Engineering a nanobody against an MBL fold metallo-hydrolase

The target is an MBL fold metallo-hydrolase from Thermodesulfobium.

Target sequence: MEIKTFSVGIFAANCYIVEFDNKGVAIIDPGDEEDKISKELDGKNLKWILLTHGHADHIMGVNSLKNKYNPKVIASIKEKEIIENPELNLSKQFGFSYRVSADLYVQEGIINLDDYRVQILETPGHTPGSVIYIIENYMFTGDTLFKDSIGRTDLPGGDKISMKKTLEKLYKIETDYTVLPGHGPSTSLKYEQKNNPYFFLDL

Starting nanobody, numbered sequentially along the chain: QVQLQESGGGLVQAGGSLRLSCAASGSVTSNNPMGWYRQAPGKQREFVAISRGESTLYAGSVKGRFTISRDNAKNTVYLQMNSLEPEDTAVYYCNVDMYTPEYWGQGTQVTVSA

This is the structural model for those sequences.
């Protein structure tokens, strides 16, 4: 499994292109710059789009990629209202009025993308339907956990009590993962459990 | 660590102009999004403008009246506010990497009188 990272759009959201050994591709959070993403897909089979959450800067490439490649779009059932509503996904305040529908709505548990196991953790706080995807040793944390920080909880649908519970859940994970966040540099879960102040502060 | 200092707020009559400045210290480059939000009393903080590299984006309510600009050598972002209206009255906050709870300035007051 190979992963390429692109910081896309004016909000610098991380888009992850996950190529599996069978040449199938999943994209996590195609937030913008579809033409750049499409160049990386040359000769590859885009089969899935996985959304960590529904804010505009993580979703605004979805419809173009759906039309071009016809992948299955996967999102949390708890994020459905946000991805479908430009007021709630914040695209309207940015002047876009953008909306997305998923083809498969998921909840906490395990799904399979062909032979590849994807674990889904429900991690509310930044949004109600924020999720983390775990594939092999990689943890795609969206805007829940960043290097040395967390996602803000003061936007519509955000909740600091939920984020506190989410952080307690993440703190209890004993397996180390490479953390691939929605913004900024990669990190590791063990590093963040030890050094990230938000694991130790009252929110 | 990033620290932000806003300046340039004040009292102005409707139709007037103000220029806000926000100086950043610490590790900030042209690739970090920098921008402005505002909060009127009793209202939620709302997006005004953002800049990253050569790209800019404006809220619909200020487009055409406000201009964001950036001096990367001084690590400073500016907001030129023209044709000010009483509805623009708010505390204006500078921000870097607006997706975290950190890296917000303390704010500068803009008051637009009728």
């Amino acid at each position: 499994m190979e992963i390429k990272t692109f910081s896309v759009g004016i909000f610098a959201a991380n888009c992850y292109i996950v190529e599996f050994d069978n040449k199938g591709v999943a994209i996590i959070d195609p937030g913008d710059e579809e033409d750049k993403i499409s160049k990386e897909l040359d000769g590859k089979n885009l089969k899935w789009i996985l959304l960590t959450h529904g804010h505009a800067d993580h979703i605004m490439g979805v419809n173009s990629l759906k039309n071009k490649y016809n992948p299955k779009v996967i999102a949390s059932i708890k994020e459905k209202e946000i991805i479908e509503n430009p007021e709630l996904n914040l695209s309207k305040q940015f002047g876009f009025s953008y909306r997305v529908s998923a083809d498969l709505y998921v909840q906490e548990g395990i799904i399979n993308l062909d032979d590849y196991r994807v674990q889904i953790l429900e991690t509310p706080g930044h949004t109600p339907g924020s999720v983390i995807y775990i594939i092999e040793n990689y943890m795609f944390t969206g805007d829940t956990l960043f290097k040395d920080s967390i996602g803000r909880t003061d936007l519509p649908g955000g909740d600091k009590i939920s984020m506190k519970k989410t952080l307690e859940k993440l703190y209890k994970i004993e397996t180390d993962y490479t953390v691939l966040p929605g913004h900024g540099p990669s990190t590791s879960l063990k590093y963040e459990q030890k050094n990230n102040p938000y694991f130790f502060l009252d929110l | 660590q990033v620290q932000l200092q806003e300046s340039g707020g004040g009292l102005v009559q409707a139709g007037g102009s103000l220029r806000l400045s926000c100086a950043a210290s610490g590790s900030v480059t042209s690739n970090n999004p920098m921008g402005w939000y505002r909060q009127a009393p009793g209202k939620q903080r709302e997006f005004v403008a953002i800049s990253r590299g050569e790209s800019t984006l404006y809220a619909g309510s200020v487009k055409g009246r406000f201009t964001i600009s950036r001096d990367n050598a001084k690590n400073t972002v500016y907001l030129q506010m023209n044709s000010l209206e009483p509805e623009d009255t708010a505390v204006y906050y500078c921000n870097v990497d607006m997706y975290t709870p950190e890296y917000w300035g303390q704010g500068t007051q803009v008051t637009v009188s009728a």

All structures and outcomes below come from computation rather than measurement.

The first mutant is Leu57Ile/Tyr99Gln/Glu102Val, and its predicted binding worsens sharply against the starting design, which serves as the template. In the binder's CDR2, Leu57 touches target Ile10, Phe11, Phe94 and Phe96, whereas isoleucine reaches only Ile10. In CDR3, Gln99 still meets target Phe146 and His183 but loses a backbone hydrogen bond to Arg152, and Val102 cannot make glutamate's hydrogen bonds to target Ser149 and Tyr198. New hydrogen bonds from binder Thr100 apparently do not compensate.

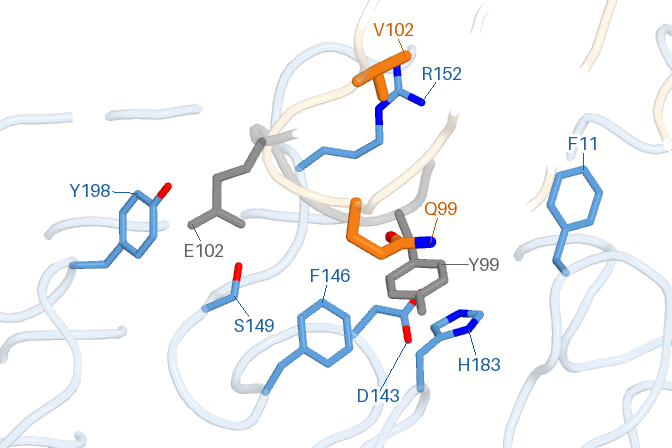
Tyr99Gln and Glu102Val near target Phe146, Arg152 and Tyr198, with old side chains gray, new ones orange and target residues blue. In every panel, a dashed line is a polar contact in that particular model; the discussion ignores those that don't recur across predictions.

Ser55Ile/Tyr58Val/Tyr99Thr on the binder sends predicted binding far below the template's. Ile55 touches target Ile10 as serine did, and Val58 gives up only a glancing contact with target Phe94. The short Thr99 keeps target Phe146 but loses His183 and the backbone bond to Arg152. The missing ring at 99 is a plausible cause, although the binder also shifts and sheds contacts elsewhere.

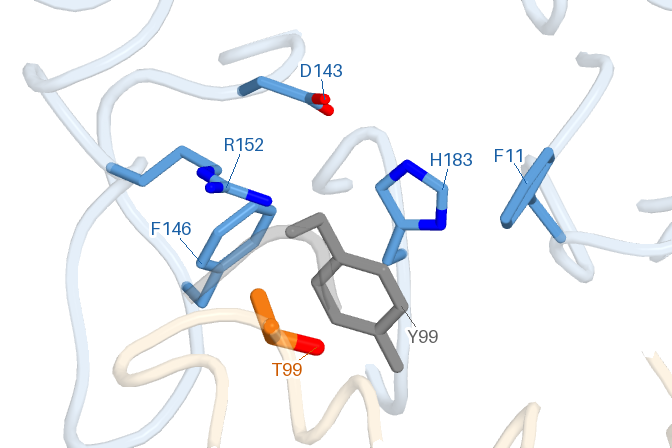
Tyr99Thr with target Phe146, Arg152 and His183.

With Pro33Ile/Arg52Tyr/Met98Trp, computed binding comes out much weaker than for the template. Tyr52 preserves arginine's packing against target Ile10 and Ala12, but not its hydrogen bonds to Ser7 and the Gly9 backbone. In CDR1, Ile33 keeps target Phe11 and loses Ala12, while Trp98 in CDR3 adds a contact with target Asp57. The added bulk seems a poor exchange for the lost hydrogen bonds.

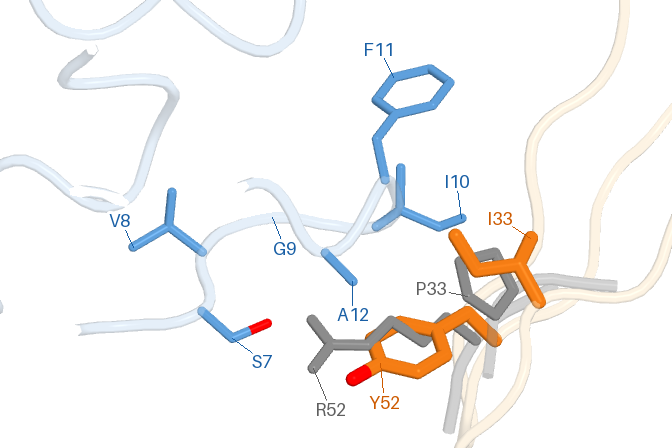
Arg52Tyr and Pro33Ile beside the target segment from Ser7 to Ala12.

The Ser51Lys/Arg52Gly/Glu102Met mutant is set against the template, and its predicted binding is far inferior. No reliable arrangement of the complex emerges, so its contacts are unknown. Binder Ser51 only grazes the target, but Arg52 and Glu102 form hydrogen bonds to separate parts of it, and removing both may loosen CDR2 and CDR3 together.

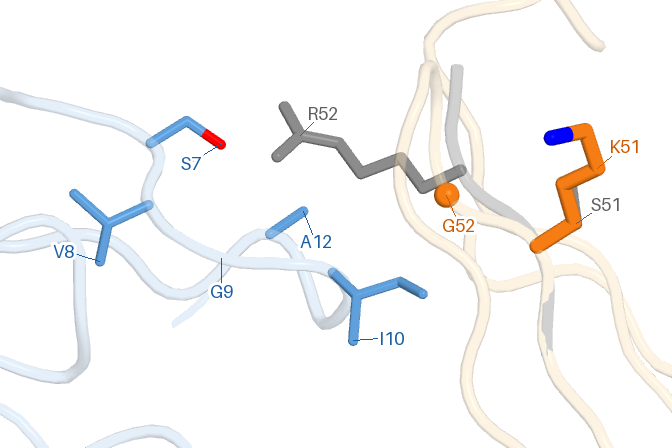
Arg52Gly and Ser51Lys laid onto the template's pose, near target Ser7, Gly9 and Ile10.

The binder bearing Arg52Tyr/Thr56Tyr/Thr100Tyr is predicted to engage the target much less tightly than the template does. In the template, Thr56 brushes target Ile10 and Thr100 rests on target Phe146. Large rings here, with the loss of arginine's hydrogen-bond donors, may spoil the fit, but the mutant cannot be placed well enough to tell.

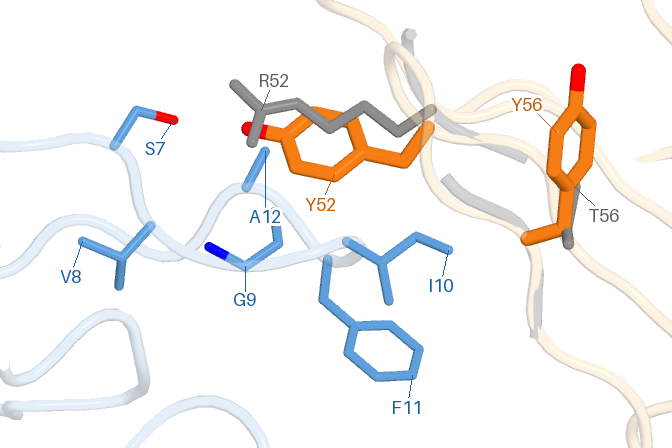
Arg52Tyr and Thr56Tyr overlaid on the template's pose, with target Gly9, Ile10 and Phe11.

For Ile50Ala/Ser51Lys/Arg52Lys, modelled binding worsens relative to the template. Binder Ile50 lies against target Ile10 and Phe11, which alanine scarcely reaches, and position 51 remains peripheral. Lys52 retains arginine's charge and packing but loses the hydrogen bonds to target Ser7 and Gly9. This suggests that arginine's branched guanidinium group offers more than charge, though the smaller residue at 50 may share the blame.

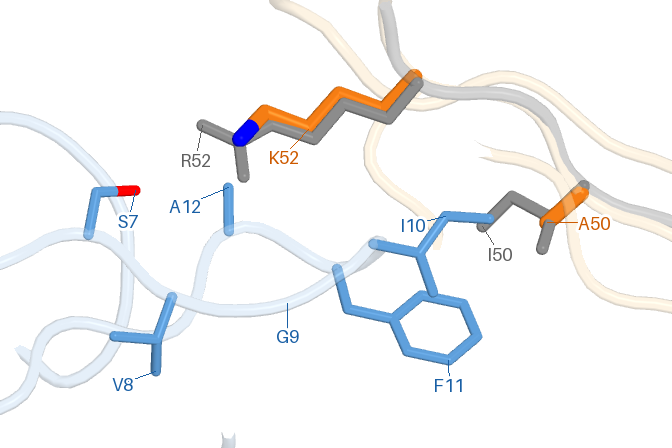
Arg52Lys and Ile50Ala with target Ser7, Gly9, Ile10 and Phe11.

Pro33Leu/Ile50Tyr/Thr100Asn leaves predicted binding about level with the template, which is retained. The binder shifts, with Leu33 on target Ile10 and Phe11 and Tyr50 on target Phe11 and Phe94. Asn100 trades packing on target Phe146 for hydrogen bonds to Ser149 and the Ile150 backbone. Binder Arg52 moves its hydrogen bonding to the target's Ile10 backbone, and binder Glu102 gains a salt bridge to target Arg152 while nearing the like-charged Asp154. Gains and losses appear to cancel.

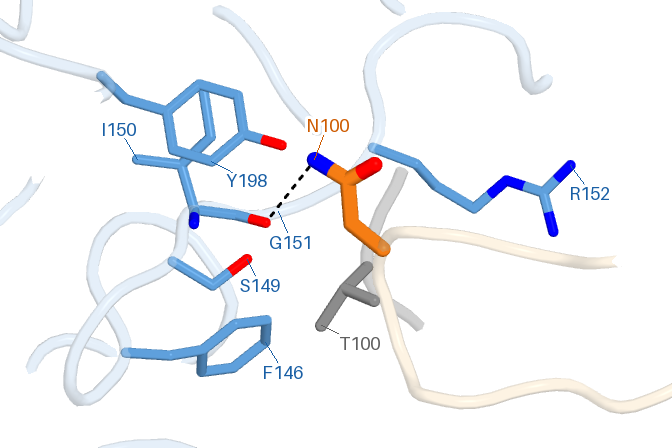
Thr100Asn with target Phe146, Ser149 and Ile150.

With Arg52Glu/Leu57His/Tyr99Ser, predicted binding comes out far weaker than for the template. There is no trustworthy pose to inspect. Chemically, the edits reverse the charge of a hydrogen-bond donor, put a polar ring against the target's phenylalanine cluster, and remove the ring lying on target Phe146 and His183. Any of these could contribute.

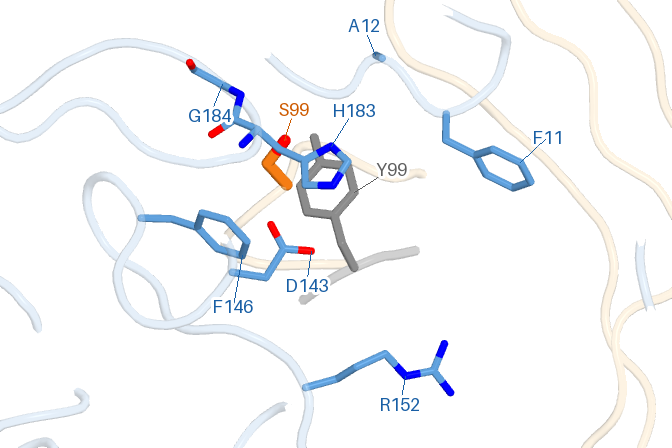
Tyr99Ser laid onto the template's pose, near target Phe146, His183 and Gly184.

Set against the template, Leu57Phe/Tyr99Arg/Glu102Asp proves greatly inferior in computed binding. Its placement is uncertain, so only the old contacts offer clues. Phe57 may crowd the hydrophobic patch that leucine fits, Arg99 puts a charge where an aromatic ring packed, and the shorter Asp102 may fall short of target Ser149 and Tyr198.

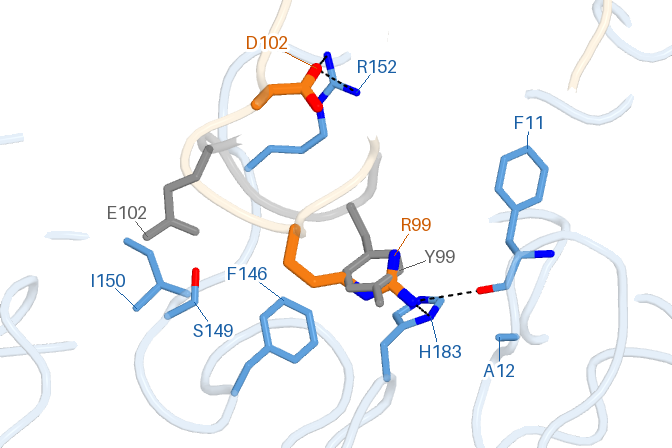
Tyr99Arg and Glu102Asp with target Phe146, Ser149, Arg152 and His183.

The binder bearing Pro33Asp/Leu57Phe/Thr100Ser is expected to hold the target far less tightly than the template does. It has no dependable pose. Proline sat on target Phe11 and Ala12, a nonpolar surface where burying aspartate would probably be costly. Phe57 again adds bulk, and Ser100 removes a methyl group from a residue that touched target Phe146.

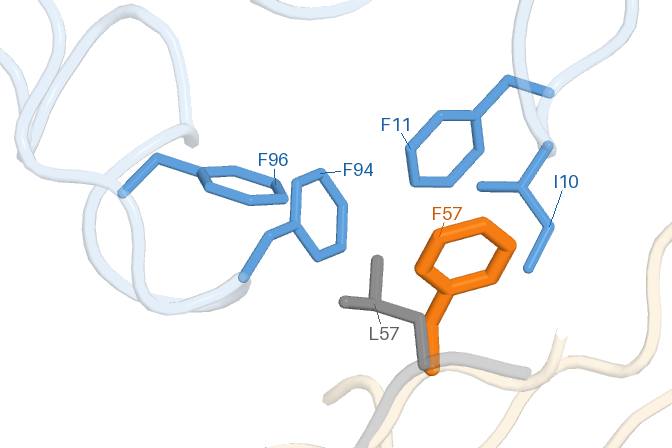
Leu57Phe overlaid on the template's pose, among target Ile10, Phe11, Phe94 and Phe96.

For Pro33Ile/Ser55Lys/Pro101Gly, predicted binding improves, and this mutant becomes the template. Where serine touched only target Ile10, Lys55 lies along Gly9 and Ile10 and forms a salt bridge with target Glu33, using both its hydrocarbon stem and its charged tip. Binder Ile33 keeps target Phe11. Gly101 gives up proline's packing on target Ile150 and Tyr198, and may let CDR3 settle differently. No single edit can be given the credit.

The pose also shifts. Binder Ile50 gains target Phe94, binder Arg52 exchanges its bond to target Ser7 for one to the Ile10 backbone, and binder Leu57 keeps only target Phe94 and Phe96. Binder Asp97 and Glu102 now both form salt bridges with target Arg152.

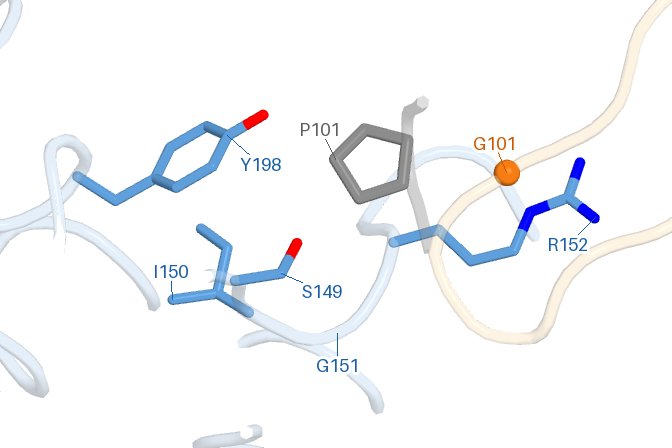
Pro101Gly with target Ile150, Arg152 and Tyr198.

Ser51Thr/Leu57Ile/Tyr99Arg brings predicted binding steeply down from the new template. Thr51 stays marginal, and Ile57 keeps target Phe94 and Phe96 while adding Ile10. The clearest loss is at 99, where tyrosine covers target Phe146, His183 and Gly184 but arginine meets only His183. Binder Thr100 also leaves target Phe146, so uncovering that ring is a likely cost.

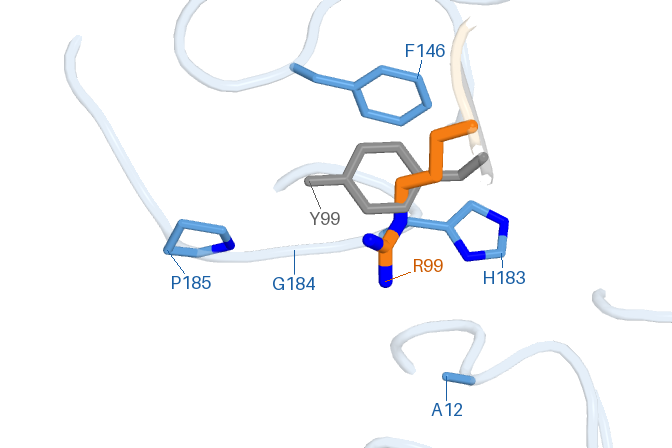
Tyr99Arg with target Phe146, His183 and Gly184.

With Ile50Leu/Leu57Ile/Glu102Tyr, modelled binding comes out much weaker than for the template. The complex is too uncertain to read. Tyrosine cannot keep glutamate's salt bridge to target Arg152, and the two CDR2 swaps preserve hydrophobicity but change side-chain branching, which may matter against the target's phenylalanines.

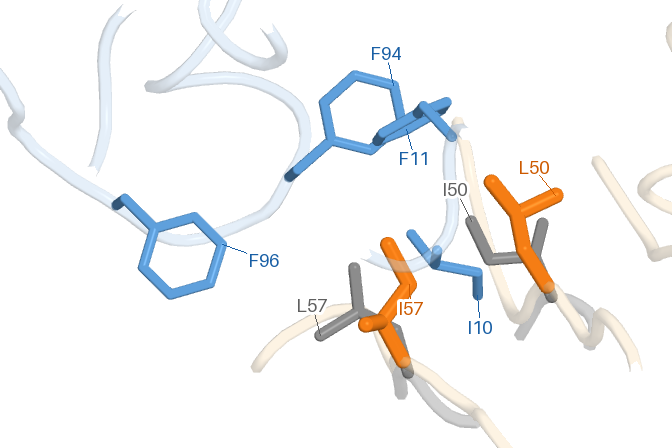
Ile50Leu and Leu57Ile with target Ile10, Phe11, Phe94 and Phe96.

When Arg52Trp/Leu57Ile/Glu102Leu is compared with the template, its predicted binding is far inferior. No credible pose is found. Besides reshaping position 57, the edits remove the arginine that bonds to the target's Gly9 and Ile10 backbone and the glutamate paired with target Arg152. Hydrophobic replacements presumably cannot fill these polar roles.

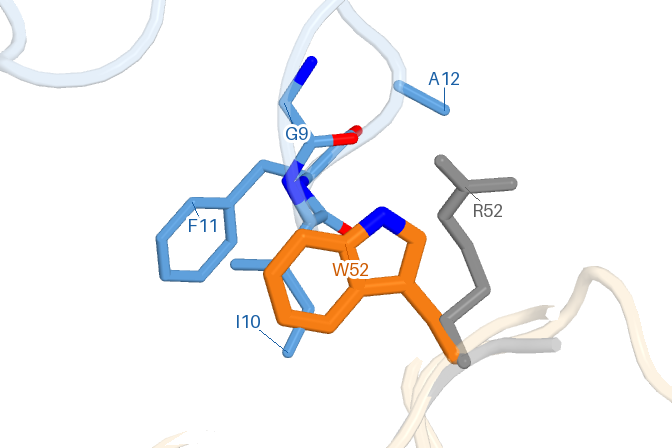
Arg52Trp laid onto the template's pose, beside target Gly9, Ile10 and Ala12.

The binder bearing Leu57Lys/Tyr99His/Glu102Tyr is computed to engage the target much less tightly than the template does. Its contacts cannot be assigned. In the template's pose, Lys57 would bring a charge to target Phe94 and Phe96, His99 would offer target Phe146 a smaller ring, and Tyr102 would forfeit a salt bridge.

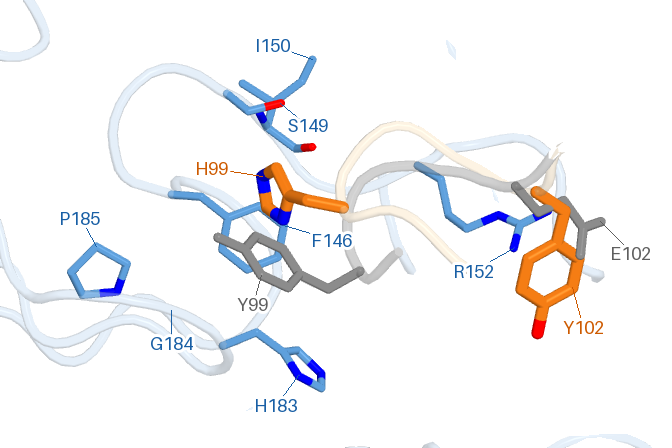
Tyr99His and Glu102Tyr overlaid on the template's pose, with target Phe146, Arg152 and His183.

In the case of Arg52Phe/Leu57Tyr/Tyr99Thr, predicted binding worsens greatly relative to the template. Again the pose is unresolved. Phenylalanine's side chain cannot donate arginine's hydrogen bonds, tyrosine may be too large at 57, and threonine at 99 has already failed to reach target His183 in an earlier mutant.

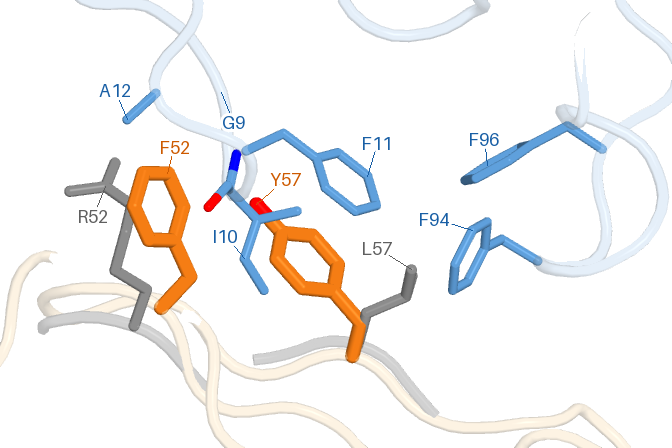
Arg52Phe and Leu57Tyr laid onto the template's pose, near target Gly9, Ile10, Phe94 and Phe96.

Gly53Leu/Thr56Ile/Asp97Leu on the binder raises predicted binding above the template's, and the edits are kept. Leu53, like the glycine before it, makes no lasting target contact, and Ile56 only skims target Ile10, as threonine did. The visible change is in CDR3, where Leu97 gives up aspartate's salt bridge to target Arg152 and packs against target Phe11. Covering that ring may be worth more than the ion pair, since binder Glu102 still pairs with the arginine, but the edit is not tested alone.

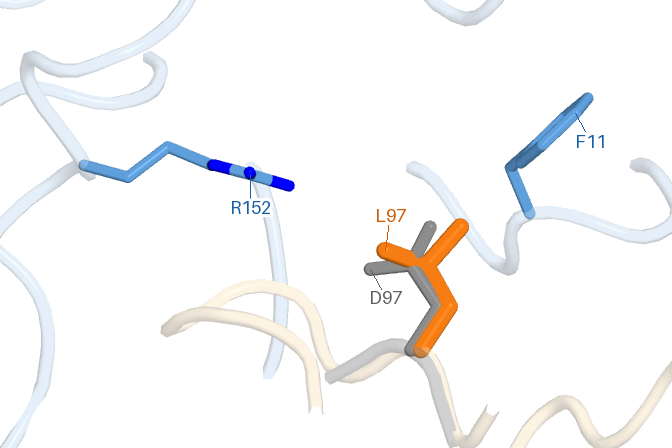
Asp97Leu with target Phe11 and Arg152.

The best design overall carries Pro33Ile/Gly53Leu/Ser55Lys/Thr56Ile/Asp97Leu/Pro101Gly. It is predicted to bind better than the starting nanobody, and its interface is modelled with confidence.

Final sequence: QVQLQESGGGLVQAGGSLRLSCAASGSVTSNNIMGWYRQAPGKQREFVAISRLEKILYAGSVKGRFTISRDNAKNTVYLQMNSLEPEDTAVYYCNVLMYTGEYWGQGTQVTVSA

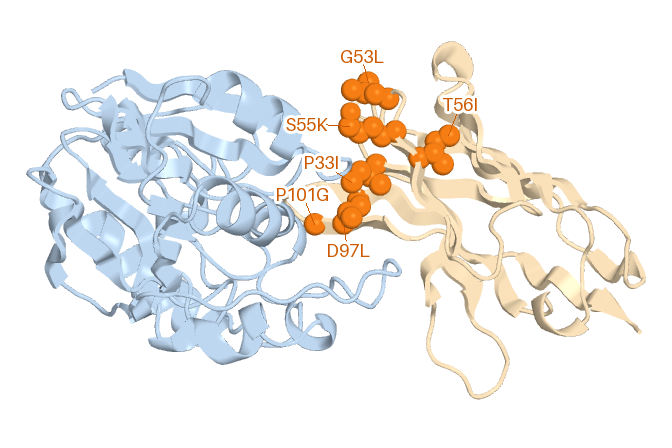
The whole final complex, with the target pale blue, the binder pale orange and the side chains that differ from the start as orange spheres.

The predictions favor a binder that covers the target's hydrophobic loop residues with well-fitted nonpolar side chains. Binder Ile33, Ile50 and Leu97 gather around target Phe11. Binder Phe47, Ile50 and Leu57 meet target Phe94, with the leucine also reaching target Phe96. Binder Tyr99 spreads its ring over target Phe146, His183 and Gly184, helped at Phe146 by binder Thr100. Around this packing, the favored polar residues are arginine at 52 for the target's Gly9 and Ile10 backbone, lysine at 55 for target Glu33, and glutamate at 102 for target Arg152.

The predictions disfavor replacing binder Arg52, Leu57, Tyr99 or Glu102, since every mutant that does so fares worse, even when the substitution is conservative. Those edits always come with others, so their individual costs remain inferences. The improved mutants leave these four residues intact and add packing or a complementary charge nearby.